Interviewer: A tryptophan sits on a helix in this site, among arginines, leucines and a glutamate. The target is a Ner winged helix-turn-helix DNA-binding domain-containing protein from Candidatus Competibacteraceae, and the binder is a nanobody, numbered sequentially rather than by an antibody scheme.

The target sequence is: MTTEPHSKNTNSRALWIKHQLERLGTSYAQIAREEGVSRQAVNKAVYAPYPKMERAIAKRLGLTAREIWPERYP

The starting nanobody is: QVQLQESGGGLVQAGGSLRLSCTASGRASSIVMAGWFRQAPGKEREFVATVLWRTGLADYADSVKGRFTISRDNAKNTVYLQMNSLKPEDTAVYYCAAINTAYASSAEDYQYWGQGTQVTVSS

In silico complex, binder last:
């Protein structure tokens, strides 16, 4: 795994999530407002395990957290 | 395990239309995302379209946007690819694929594959 901003694995899923939220008329910032947390807290779930925020993001996408991050829910 | 069977391929003139179908059997309830890939002779398999089973959200390769529509019928465990305004460069074997997650980075991530159906577009 690479930490470069153009890493296919990390950037591709993170960009996919952001794009899907935008298609649905929401955003990390909007989720943060709705959940009463900082935008950084929502963003953390995209890159590292954070089950509560994972469920919050997944809910807005109409999915489960396992469907987005299967490696985090063996 | 899930078995996928494509149908609907054939020969069509440029500008024509075809509709491909892909029916899933076995443990089809485990499918989260399904899609179509294609492979022309001498080329690598390329992404065409995907659809999320539960939400119906779809994504398309730039080369087919506006011409192809992917859809699904969950009651029939079937995914469709409506191909309009076909061009000779759409000629390929079309493969149905499925996976139990909402995100995949490449064809290699897909767990289940059909045998393929030939689409030939004559000029």
């Amino acid at each position: 795994m690479t930490t470069e901003p153009h890493s296919k694995n990390t950037n591709s899923r993170a960009l996919w999530i952001k794009h899907q939220l935008e298609r649905l008329g929401t955003s990390y910032a909007q989720i943060a407002r709705e959940e009463g947390v900082s935008r950084q807290a929502v963003n953390k779930a995209v890159y590292a395990p954070y089950p509560k925020m994972e469920r919050a993001i997944a809910k807005r996408l109409g999915l489960t957290a396992r469907e987005i991050w299967p490696e985090r829910y063996p | 395990q899930v078995q996928l069977q494509e149908s609907g391929g054939g020969l069509v003139q440029a500008g024509g239309s075809l509709r491909l179908s892909c029916t899933a059997s076995g443990r089809a309830s485990s499918i989260v995302m399904a899609g179509w890939f294609r492979q022309a002779p001498g080329k690598e398999r390329e992404f065409v379209a995907t659809v999320l089973w539960r939400t119906g959200l779809a994504d398309y390769a730039d080369s087919v946007k506006g011409r192809f529509t992917i859809s699904r019928d969950n009651a029939k465990n079937t995914v469709y690819l409506q191909m309009n305004s076909l061009k000779p460069e759409d000629t390929a074997v079309y493969y149905c694929a499925a996976i139990n997650t909402a995100y995949a980075s490449s064809a290699e991530d897909y767990q289940y594959w059909g045998q393929g159906t030939q689409v030939t577009v004559s000029s």

What kind of evidence do we have?

Designer: Every structure and every effect on binding comes from a model's assessment of a predicted complex, not from measurement.

Interviewer: What does L57W do in the binder's CDR2?

Designer: L57 only grazes target Q20 and R23. The change is predicted to diminish binding. Tryptophan rests against both, but the pose shifts, and binder R54 and A58 lose hydrogen bonds to target G62 and R23, respectively. The bulky ring probably displaces the loop.

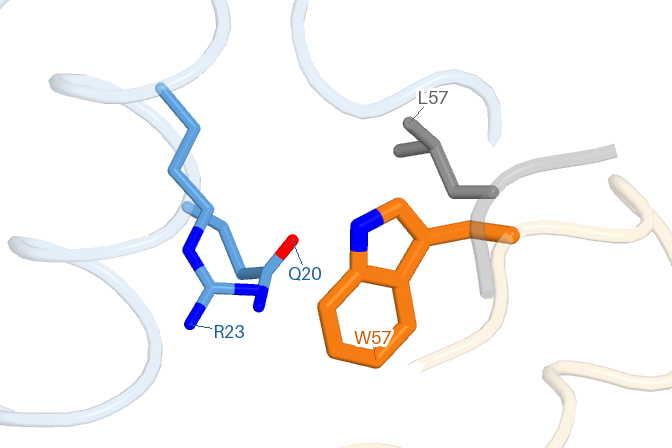
L57W beside target Q20 and R23, with the old side chain gray, the new one orange and target residues blue. Dashes in these pictures mark polar contacts in a single prediction; the description keeps to bonds found in a majority of the models.

Interviewer: And D109E, in CDR3?

Designer: D109 has no lasting contact with the target. This design outperforms the start in silico and becomes the baseline. Glutamate makes no steady contact either, so the interface offers no explanation.

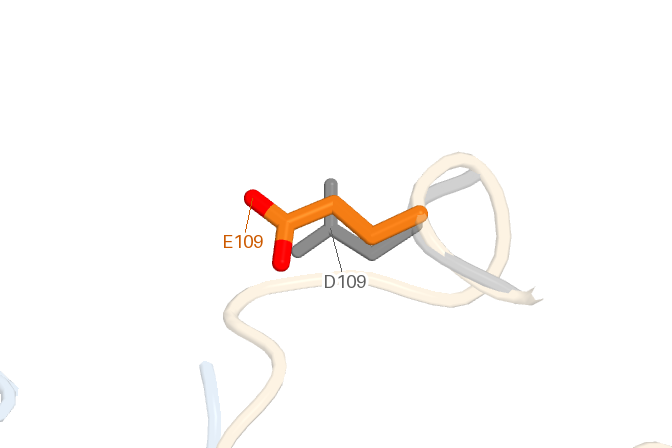
D109E, with the old binder laid onto the new pose and no target residue near enough to draw.

Interviewer: What about L52Y, D59N and E108N together?

Designer: In CDR2, L52 lies against target L63 and D59 forms a salt bridge with target R23; E108, in CDR3, has no steady partner. The combination is predicted to impair binding severely. No reliable pose emerges. Crowding by tyrosine or losing the charge pair could be responsible, but the effects cannot be separated.

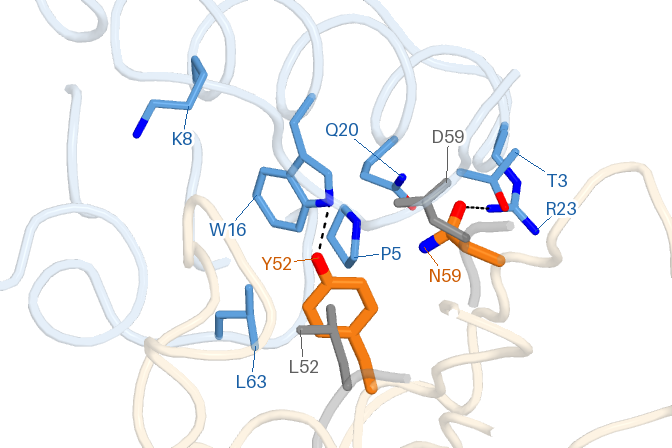
D59N and L52Y, with target residues including W16, R23 and L63.

Interviewer: How does A58T fare?

Designer: The backbone of A58, in CDR2, hydrogen-bonds to target R23. The design underperforms the baseline in silico. That bond survives but the pose moves, perhaps to accommodate the branched side chain.

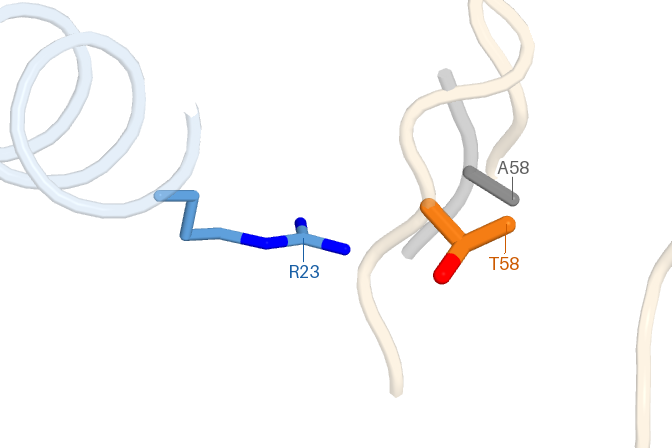
A58T beside target R23.

Interviewer: Suppose CDR3 takes A102V, Y103R and S106L.

Designer: A102 touches target W16 and L63 and shares a backbone hydrogen bond with E67. Y103 lies against target S12, R13 and W16 and bonds to the N11 backbone. S106 brushes target N9. The trio is predicted to boost binding and joins the baseline.

In a shifted pose, V102 nestles against target R13, W16 and I68, R103 sits near the like-charged target R13, and L106 skims target K8. Binder M33 and L52 now reach target W16, while R54 trades its G62 bond for contact with target L63. Better hydrophobic packing around the tryptophan may explain the gain, though no single change can claim it.

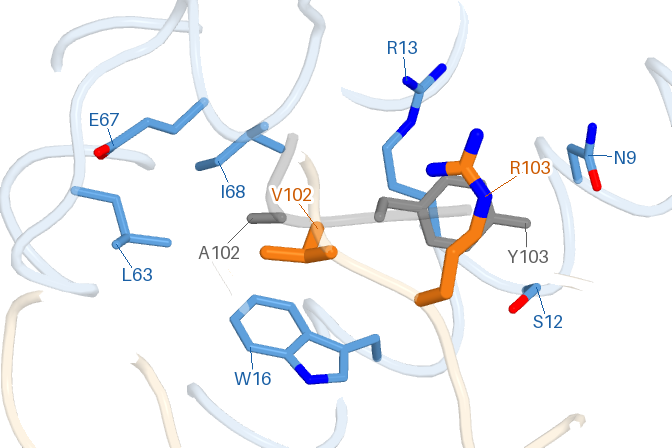
Y103R and A102V, with target residues including R13, W16 and I68.

Interviewer: What happens with N100T, in the same loop?

Designer: N100 makes glancing contact with target E67. By the model, this design is more likely to bind, so the change stays. Threonine touches E67 just as lightly, but binder R103 now leans on target N9, suggesting an indirect effect on loop shape.

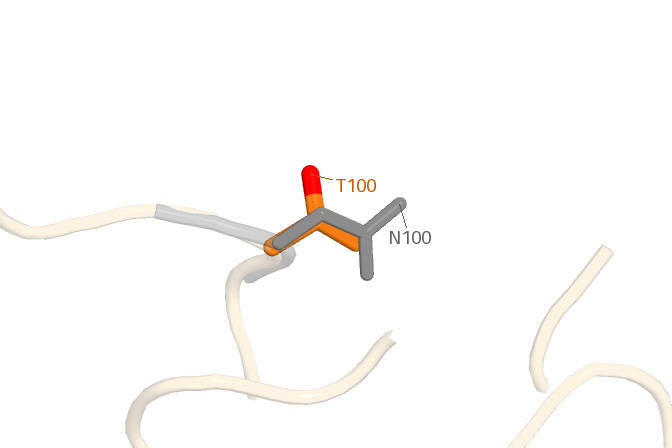
N100T, with no target residue close enough to show.

Interviewer: And R54K, L57I and D59K in CDR2?

Designer: R54 contacts target L63 and forms a salt bridge with E67. L57 grazes target Q20, R23 and L24. D59 pairs with target R23 and hydrogen-bonds to H19. This design falls far short of the baseline in silico. The model cannot place it confidently. Lysine at 59 may repel target R23, although three changes are entangled here.

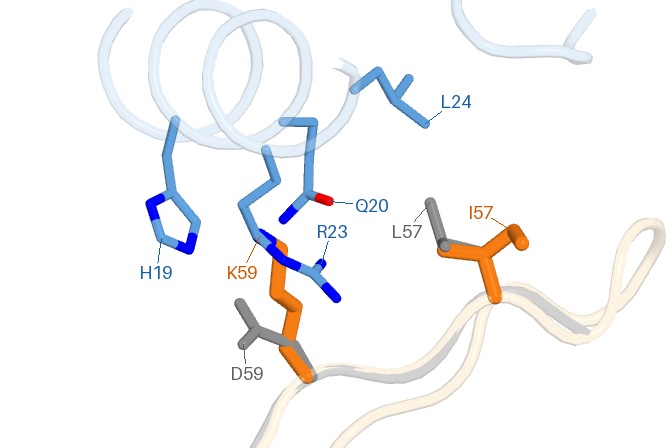
D59K and L57I, laid onto the earlier design's pose, with target H19, Q20, R23 and L24.

Interviewer: What does R54K do alone?

Designer: It replaces that same arginine against target L63 and E67. Predicted binding is essentially unchanged, and the baseline keeps R54. Lysine preserves both contacts, so either long, positive side chain seems to serve. That points to L57I, D59K or the combination for the previous loss.

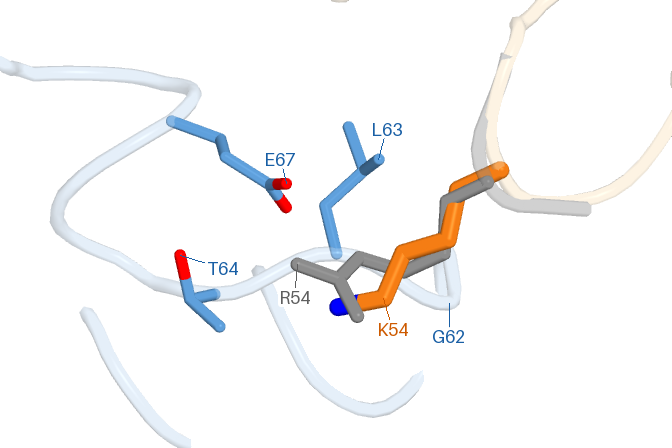
R54K with target G62, L63, T64 and E67.

Interviewer: How about A58T on the current baseline?

Designer: A58 still bonds to target R23 through its backbone. Here the change is predicted to diminish binding sharply. The bond persists, but neighboring D59 loses its salt bridge to R23, even as binder R54 regains its bond to target G62. On both backgrounds, threonine seems to disturb how CDR2 sits.

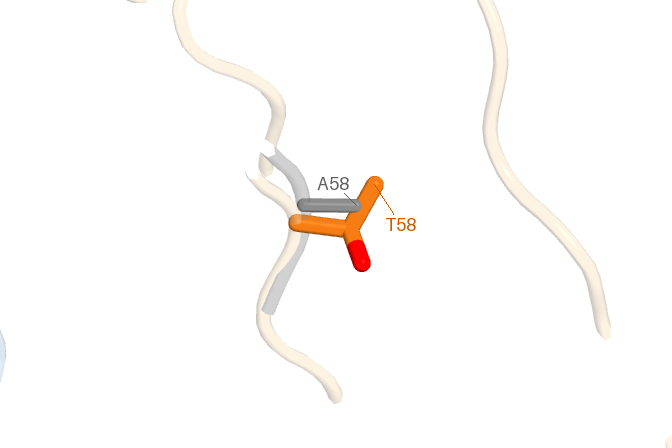
A58T, with no target residue within drawing range.

Interviewer: What of S105R, in CDR3?

Designer: S105 has no consistent target partner. The design is much less likely to bind, by the model. Its pose is uncertain, and no lost contact at 105 explains why. A large, positive side chain might distort the loop or suit this basic surface poorly.

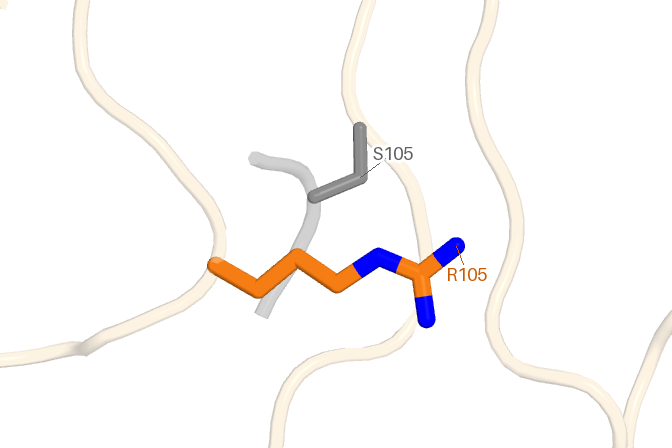
S105R, with no target residue near enough to appear.

Interviewer: And next door, A104G?

Designer: A104 rests on target S12 and hydrogen-bonds to it through the backbone. The change is predicted to impair binding greatly. Glycine only brushes target S12 and W16, and binder D59 loses its packing against target R23. Removing the methyl probably costs both contact and loop rigidity.

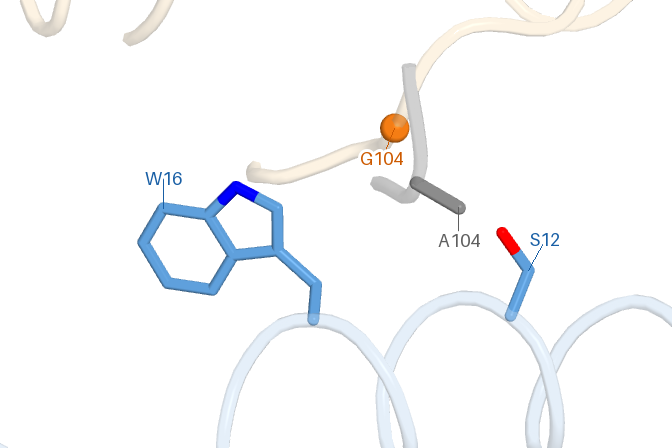
A104G beside target S12 and W16.

Interviewer: What does T101G do?

Designer: T101, also in CDR3, hydrogen-bonds to the backbones of target E67 and I68 and sits against P70. The design underperforms badly in silico. No dependable pose results. Glycine has neither hydroxyl nor methyl, so it likely removes an anchor at the end of that target helix.

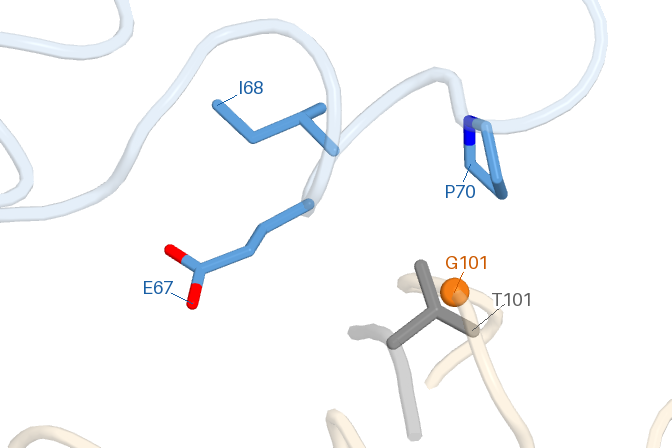
T101G with target E67, I68 and P70.

Interviewer: Back in CDR2, what about L52Q?

Designer: L52 now packs against both target W16 and L63. By the model, glutamine makes binding far less likely. The placement is unresolved, but a polar amide is plausibly a poor match for those hydrophobic neighbors.

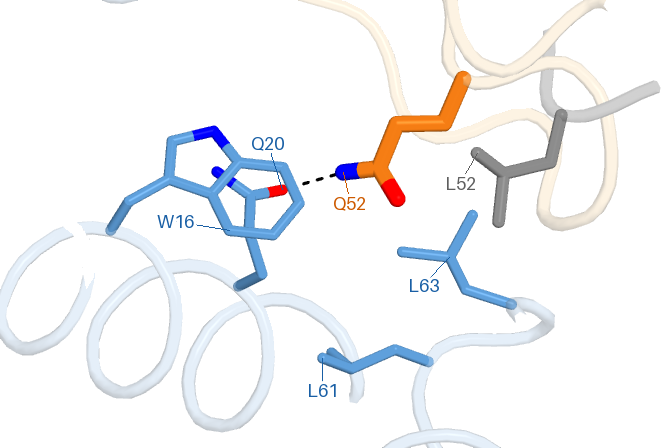
L52Q among target W16, Q20, L61 and L63.

Interviewer: How does R103I turn out?

Designer: R103 leans on target N9, close to the positive R13. Isoleucine is predicted to diminish binding steeply. The model finds no convincing arrangement. Arginine's reach or polarity may matter more than any repulsion from R13.

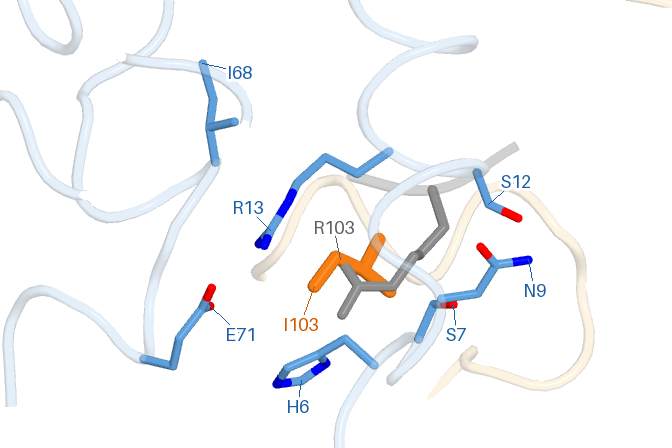
R103I, with target residues including N9, S12 and R13.

Interviewer: And I99A?

Designer: I99, early in CDR3, has no stable contact with the target. This design underperforms by a wide margin in silico. It has no trustworthy pose, and direct contacts do not account for the loss. Isoleucine may support the loop from within the nanobody.

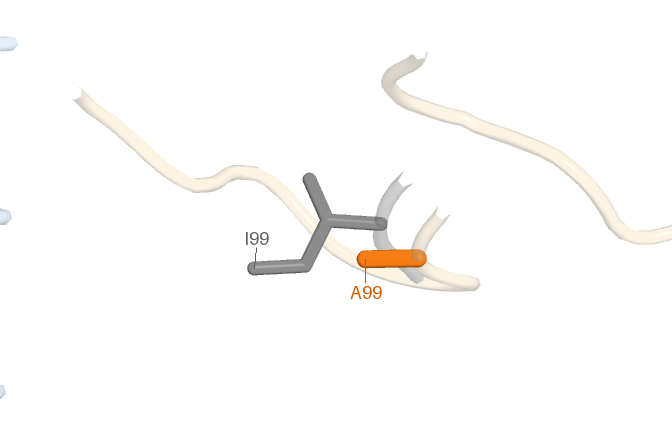
I99A, with no target residue close enough to draw.

Interviewer: What happens with R103G?

Designer: This removes the arginine beside target N9 and R13. It is predicted to impair binding strongly. Glycine makes a backbone hydrogen bond to target W16, but binder A104 loses both its bond and its packing with target S12. Taken with the isoleucine result, this suggests arginine helps position this stretch of CDR3.

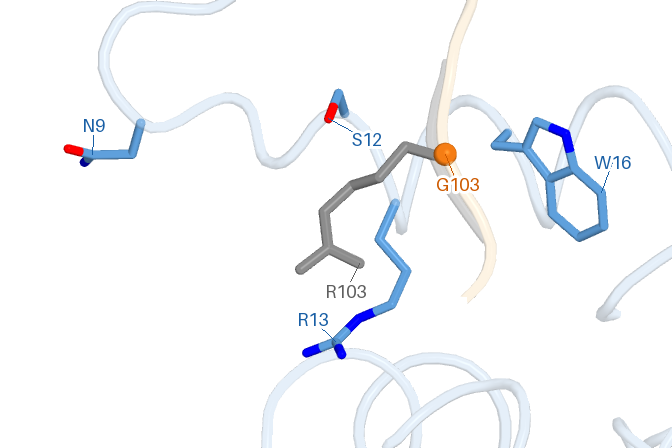
R103G with target N9, S12, R13 and W16.

Interviewer: Which design comes out best overall?

Designer: The one carrying N100T, A102V, Y103R, S106L and D109E. It far outperforms the start in silico, though its predicted interface is only moderately confident.

Its sequence is: QVQLQESGGGLVQAGGSLRLSCTASGRASSIVMAGWFRQAPGKEREFVATVLWRTGLADYADSVKGRFTISRDNAKNTVYLQMNSLKPEDTAVYYCAAITTVRASLAEEYQYWGQGTQVTVSS

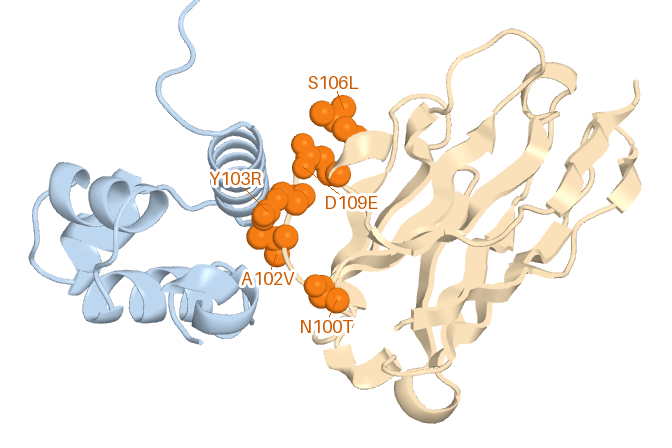
The whole final complex, with the target pale blue, the binder pale orange and side chains that differ from the start as orange spheres.

Interviewer: So what does this target want from a binder?

Designer: The predictions favor hydrophobic side chains around target W16, supplied by binder M33, L52 and V102, with the latter two extending to target L63 and I68. Polar contacts surround that patch: an acidic residue at binder 59 for target R23 and H19, arginine or lysine at 54 for target E67, and threonine at 101 for the target backbone at E67 and I68. Binder R103 and A104 lie along target N9 and S12.

They disfavor tryptophan at binder 57, threonine at 58, glutamine at 52, isoleucine at 103, and glycine at 101, 103 or 104. Replacing D59 looks risky, though that evidence comes only from combined changes. Positions without steady target contact matter too: the model prefers glutamate to aspartate at 109, isoleucine to alanine at 99, and serine to arginine at 105.